# A nanobody against an RNA-binding S4 domain

The target was an RNA-binding S4 domain-containing protein from Oscillospiraceae, possibly just one domain of it. The site combined a strand running from the third residue to the eighth, a nearby helix, and adjoining loops. All the structures here, and every gain, loss or tie, were estimated by computation rather than measured.

Target sequence: MERISVKITTEYIKLDSLLKFAGIAETGGHAKEIVQEGDCLVNGETCTQRGKKIRPGDEVTVGDYVLEVSHGH

Starting nanobody: QVQLQESGGGLVQAGSSLRLACAATGSTEGIYSMGWYRQAPGKQRGMVAIISSEDIILYADSVKGRFTISRDNAKNTVYLQMNSLKPEDTATYYCHARAEYRTSGPPINVKYWGQGTQVTVSS

The two are predicted to dock like this:
Amino acid sequence: MERISVKITTEYIKLDSLLKFAGIAETGGHAKEIVQEGDCLVNGETCTQRGKKIRPGDEVTVGDYVLEVSHGH
Amino acid sequence: QVQLQESGGGLVQAGSSLRLACAATGSTEGIYSMGWYRQAPGKQRGMVAIISSEDIILYADSVKGRFTISRDNAKNTVYLQMNSLKPEDTATYYCHARAEYRTSGPPINVKYWGQGTQVTVSS
């Protein structure tokens, strides 16, 4: 598993946007497919909501990656 | 088309600092993500740091706290400040950009790579 620190300055980022910006999904459509097929865990639980709000303190597991989201620059 | 030009690599001793720069030219209006990947001999290319147009920043855990990515939008340039360099940071560093361009149909998504710049950290 590869751990990635994700820093956001907003209140949240949508799950599909996170996958796209991290380069895990190549397009918005690809991000949607990954999420809706149940390939994402948010804080250890499967999430199929592409618009799930990911906030500082959350972890997203997808494929070989763990994305640790925090507030910052 | 986008061209990416890296600079700032070199040979340094452990504990030293380097600053990489990557200037983007061409159809830069579609770029929504820029950053660096690195590849050492015999290893897969791995993400180092990414900065998005929404100022979302990603770091590989191995460089967190030592490397800082930043952007100068006026020059379409991203920088990677690399502090406390270790021999394990030795690699070719590639600038990477991801772009999305509007069309009358589906958007066009394109990935761009620089030629790479060598960073060698001796013990």

Numbering is sequential along each chain, not by an antibody scheme, and edits always refer to the binder.

At the start, binder residues 57, 59 and 61 made backbone hydrogen bonds with target K7, S5 and R3. Several binder side chains gathered around target F21, while binder E100 and K111 formed salt bridges with target K20 and E26, respectively.

## The loops around the target's strand and helix

With Y to I at position 32, S to N at 52 and I to Q at 57, binding was predicted to be far poorer. In CDR1, the isoleucine lost the tyrosine's packing against target K20 and F21, while both CDR2 positions kept their contacts. No single edit could be blamed, and the starting design remained the running best.

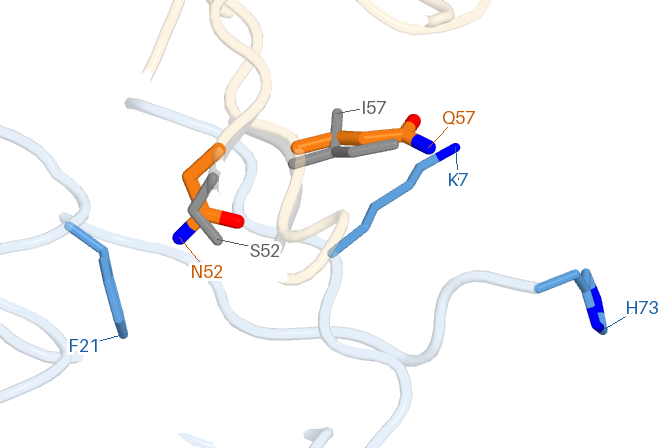
The edits I to Q at 57 and S to N at 52 are shown near target K7 and F21, with old side chains gray, new ones orange and target residues blue. The close-ups each come from a single predicted structure, whose polar contacts are dashed; only those that persist from model to model count as bonds in the text.

As a result of I to Q at position 57, L to A at 58 and K to H at 111, predicted affinity increased. The leucine had touched target I4, V6 and A22, whereas alanine lay against F21, and binder I50 now reached F21 too. Perhaps the smaller side chain let CDR2 settle closer, though the edits shared the credit. Q57 kept the backbone bond, and H111 replaced the salt bridge to target E26 with hydrogen bonding and packing. This candidate became the running best.

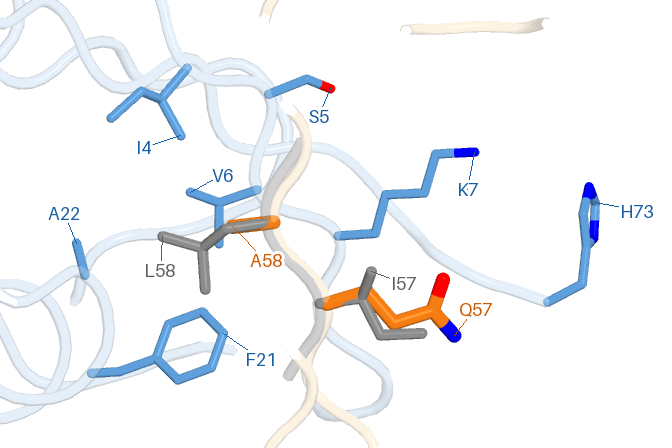
L to A at 58 and I to Q at 57 appear with target I4, S5, V6, K7, F21 and A22.

For the binder carrying Y to V at position 32, Q to S at 57 and R to L at 102, modelled association was disfavored relative to the running best. Valine gave up the packing on target K20, serine kept the backbone bond, and position 102 had no steady contact either way. Binder R98 also lost its hydrogen bond to the backbone of target F21, but the cause of the decline remained open.

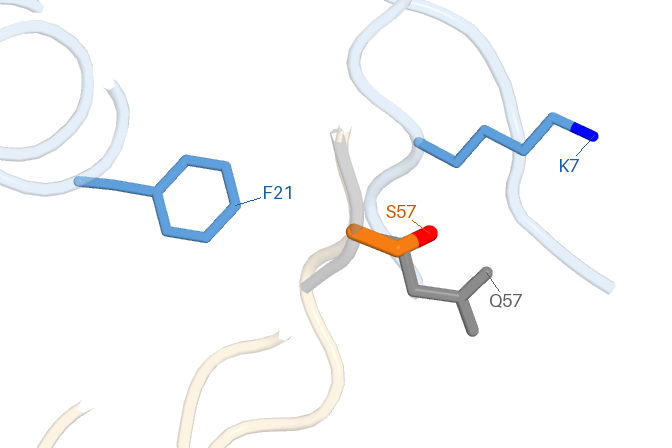
Q to S at 57 is drawn with target K7 and F21.

The predicted effect of S to R at position 52, Q to A at 57 and R to S at 98 was much weaker binding. No reliable complex emerged, so there were no new contacts to inspect. A long, charged arginine may have fitted poorly beside target F21, and serine may have been too short to replace R98 at the backbone of target K20 and F21.

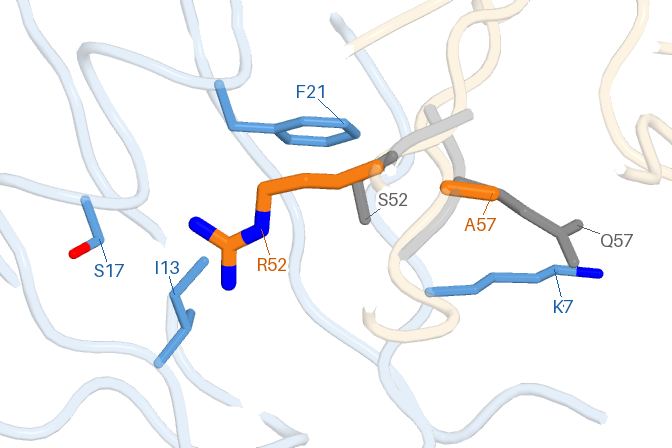
Q to A at 57 and S to R at 52 appear with target K7, I13, S17 and F21.

The variant with only Y to I at position 32 was predicted to preserve affinity. Its contact with target K20 disappeared, but binder R98 now rested against K20 and may have compensated. The running best kept its tyrosine.

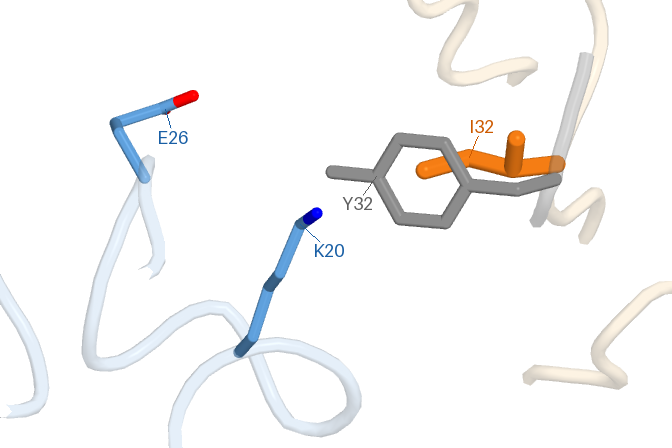
Y to I at 32 is shown with target K20 and E26.

## CDR3 and the strand pairing

With S to G at position 104, binding was expected to be comparable. Neither residue steadily touched the target, which probably explained the tie, and the edit was not kept.

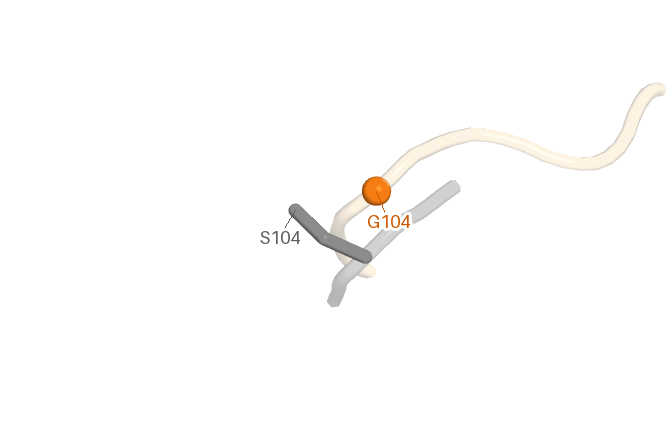
S to G at 104 is shown with no target residue close enough to draw.

After S to E at position 53, Q to S at 57 and R to N at 98, computed affinity decreased sharply. Position 53 had no steady contact before or after, and 57 stayed paired with target K7. The visible loss was at 98, where asparagine did not replace arginine's hydrogen bonds to the target backbone.

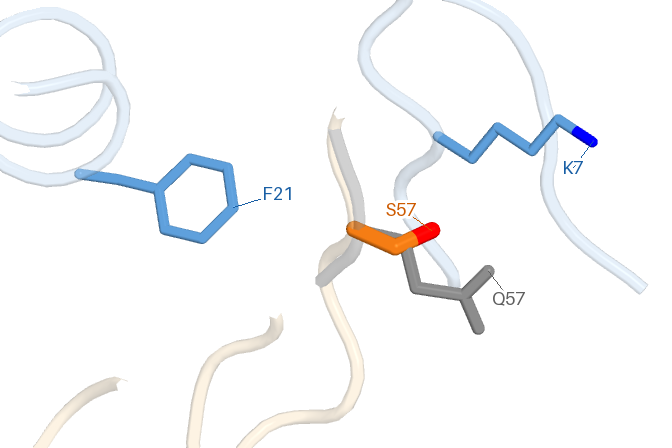
Q to S at 57 appears beside target K7 and F21.

For the candidate carrying I to V at position 51, Y to W at 59 and E to V at 100, predicted association was strongly disfavored. Position 51 still only grazed target F21, and tryptophan kept the strand pairing while adding packing on target S5. Valine, however, could not form the salt bridge to target K20, and binder K64 lost its contacts with target S5 and E68. Lost charge pairing was a plausible cause, though no edit was isolated.

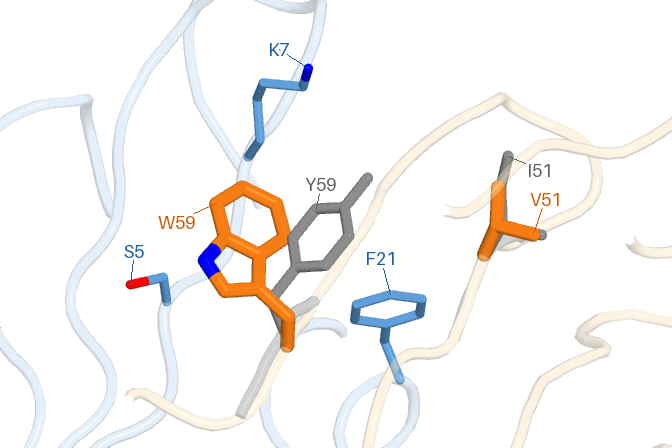
Y to W at 59 and I to V at 51 are drawn with target S5, K7 and F21.

The predicted effect of R to N at position 98, alone, was weaker binding. Arginine can donate hydrogen bonds to backbone carbonyls, which are often exposed where a helix ends. The shorter asparagine merely brushed target K20, and binder H111 lost its hydrogen bond to target E26. Reach seemed to matter here.

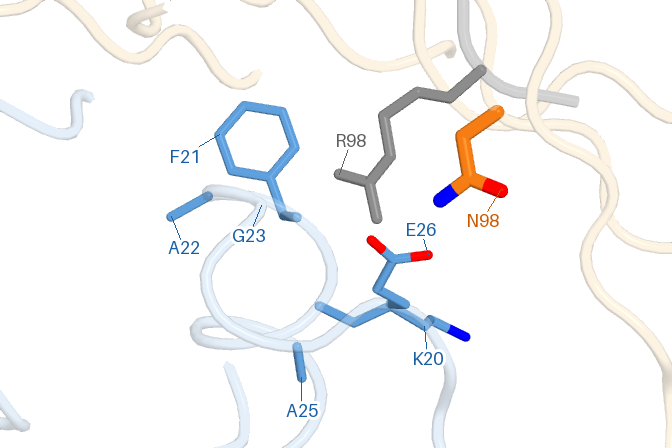
R to N at 98 is shown with target K20, F21, A22, G23, A25 and E26.

The variant with just Q to S at position 57 was computed to preserve affinity. The bond to target K7 ran backbone to backbone, so it presumably needed no particular side chain. Glutamine stayed in the running best.

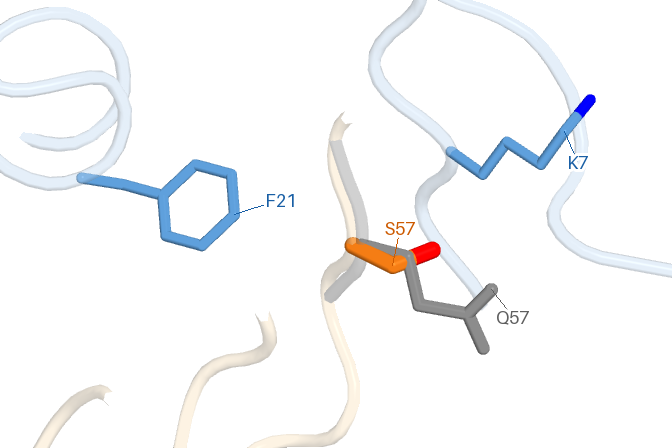
Q to S at 57 is seen with target K7 and F21.

With H to Q at position 111, binding was expected to be comparable. Glutamine lost the contacts with target E26, and binder R98 lost its bonds to the target backbone, while binder N109 gained packing on target T27. The contacts did not readily explain the tie, and histidine was retained.

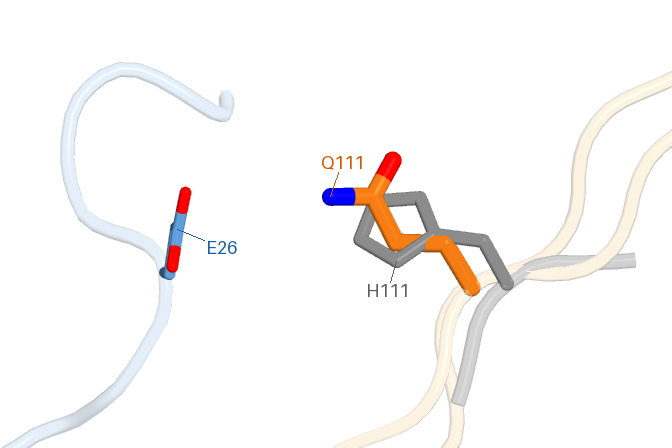
H to Q at 111 appears with target E26.

As a result of R to T at position 98, modelled affinity decreased. Threonine made no steady contact, and the links from binder H111 to target E26 and binder K64 to target E68 weakened, losing a hydrogen bond and a salt bridge. Since the previous candidate had tolerated losing R98's hydrogen bonds, arginine's length or charge may have mattered beyond any particular bond.

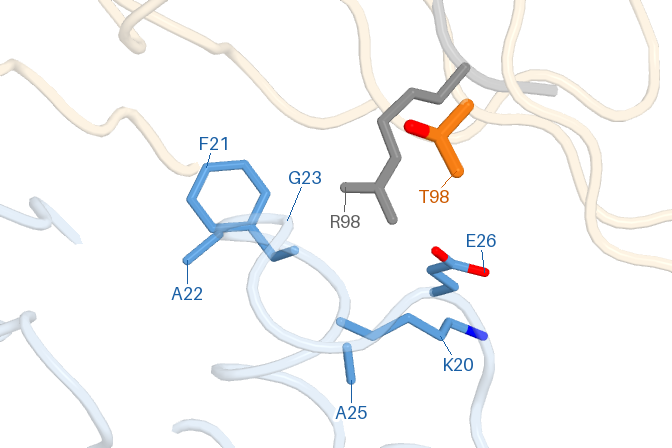
R to T at 98 is drawn with target K20, F21, A22, G23, A25 and E26.

## The surface around target F21 and K20

For the binder carrying S to N at position 52, predicted association was favored over the running best. Both side chains lay against target F21, and the slightly larger asparagine may have covered the ring better. The contacts did not establish that, and binder R98 even lost its bond to the F21 backbone. This candidate became the running best.

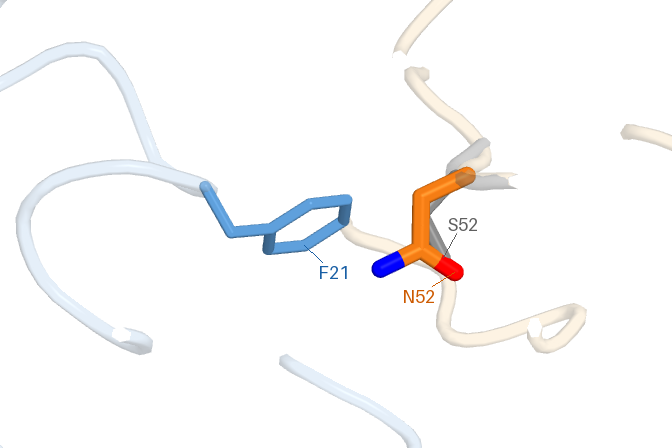
S to N at 52 is shown beside target F21.

The predicted effect of Y to I at position 32, on this new background, was neither stronger nor weaker binding. Isoleucine only skimmed target K20, binder R98 again packed there, and the edit was not kept. This candidate contained all the first candidate's edits, so their earlier cost apparently depended on the residues at 58 and 111.

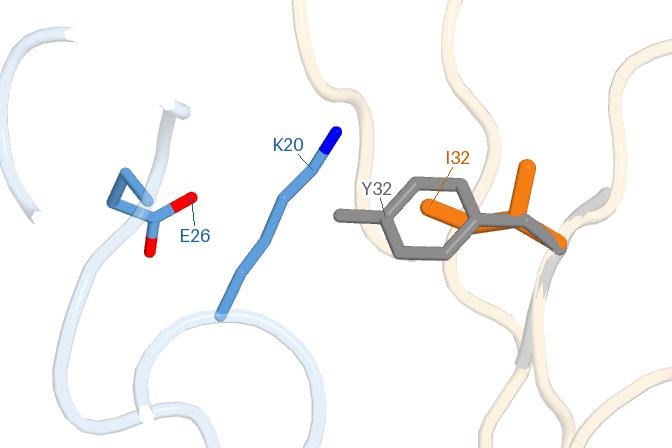
Y to I at 32 appears with target K20 and E26.

The variant with E to Y at position 54, D to K at 55 and A to I at 58 was predicted to lower affinity greatly. It gave no trustworthy binding arrangement. Previously, E54 had made a backbone hydrogen bond to target T9, D55 had grazed target K7 and T9, and A58 had nestled against target V6 and F21. Crowding at 58 or repulsion between the new lysine and target K7 might have contributed.

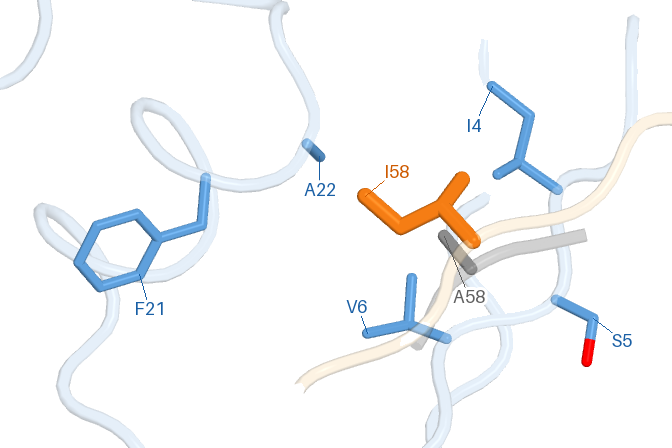
A to I at 58 is drawn with target I4, S5, V6, F21 and A22.

With Q to S at position 57, R to N at 98 and P to R at 106, binding was expected to be far poorer. Position 57 kept its backbone bond, and 106 made no steady contact. Asparagine lost arginine's bonds to the backbone of target K20 and A25, echoing the single edit at 98, though removing a proline may also have loosened CDR3.

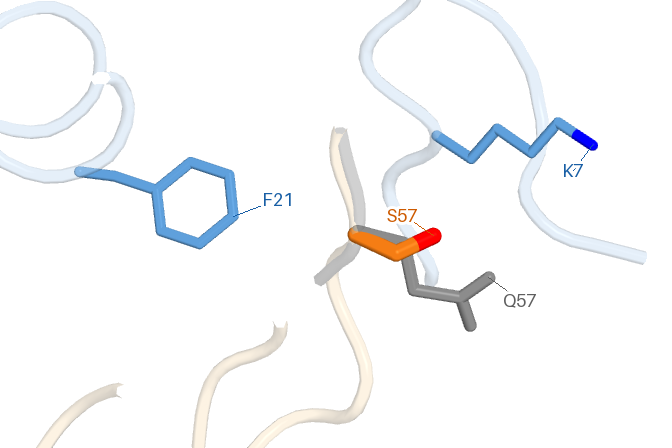
Q to S at 57 is shown near target K7 and F21.

As a result of I to M at position 50, D to N at 55 and E to D at 100, computed affinity fell steeply. The complex could not be modelled with confidence. I50 had packed against target F21 and A22, D55 had been peripheral, and E100 had paired with target K20. Flexible methionine or the shorter aspartate may have fitted poorly, but their effects could not be separated.

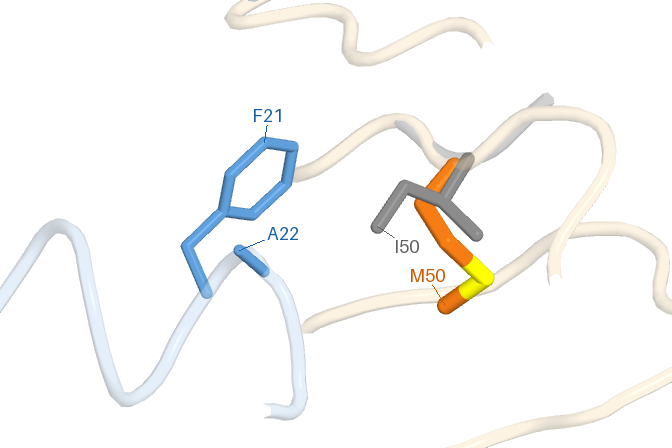
I to M at 50 appears with target F21 and A22.

## What this target wants from a binder

The best design overall carried S to N at position 52, I to Q at 57, L to A at 58 and K to H at 111. It was predicted to bind better than the start, with a confidently modelled interface.

Final nanobody: QVQLQESGGGLVQAGSSLRLACAATGSTEGIYSMGWYRQAPGKQRGMVAIINSEDIQAYADSVKGRFTISRDNAKNTVYLQMNSLKPEDTATYYCHARAEYRTSGPPINVHYWGQGTQVTVSS

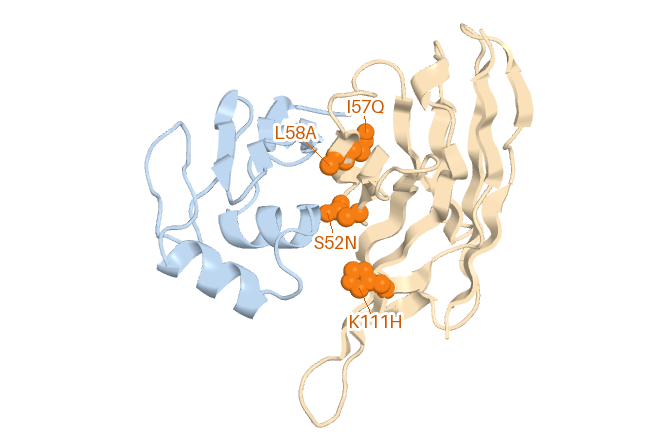
The whole complex shows the target in pale blue and the binder in pale orange, with side chains changed from the start as orange spheres.

The predictions favored a binder whose backbone at 57, 59 and 61 paired with the target's strand, and whose I50, N52, I56 and A58 surrounded target F21. Asparagine at 52 was the only gain traced to a single edit. A small residue at 58 seemed suitable, although it was never tested alone.

Near target K20, the predictions favored a long, positive arginine at binder position 98 and, less certainly, glutamate at 100. They tolerated isoleucine at 32 once A58 and H111 were present, as well as serine at 57, glycine at 104 and glutamine at 111.

The clearest thing to avoid was shortening R98. Bulkier residues at 52 or 58, such as arginine and isoleucine, and replacements for I50 or E100 also appeared in disfavored candidates, but only alongside other edits.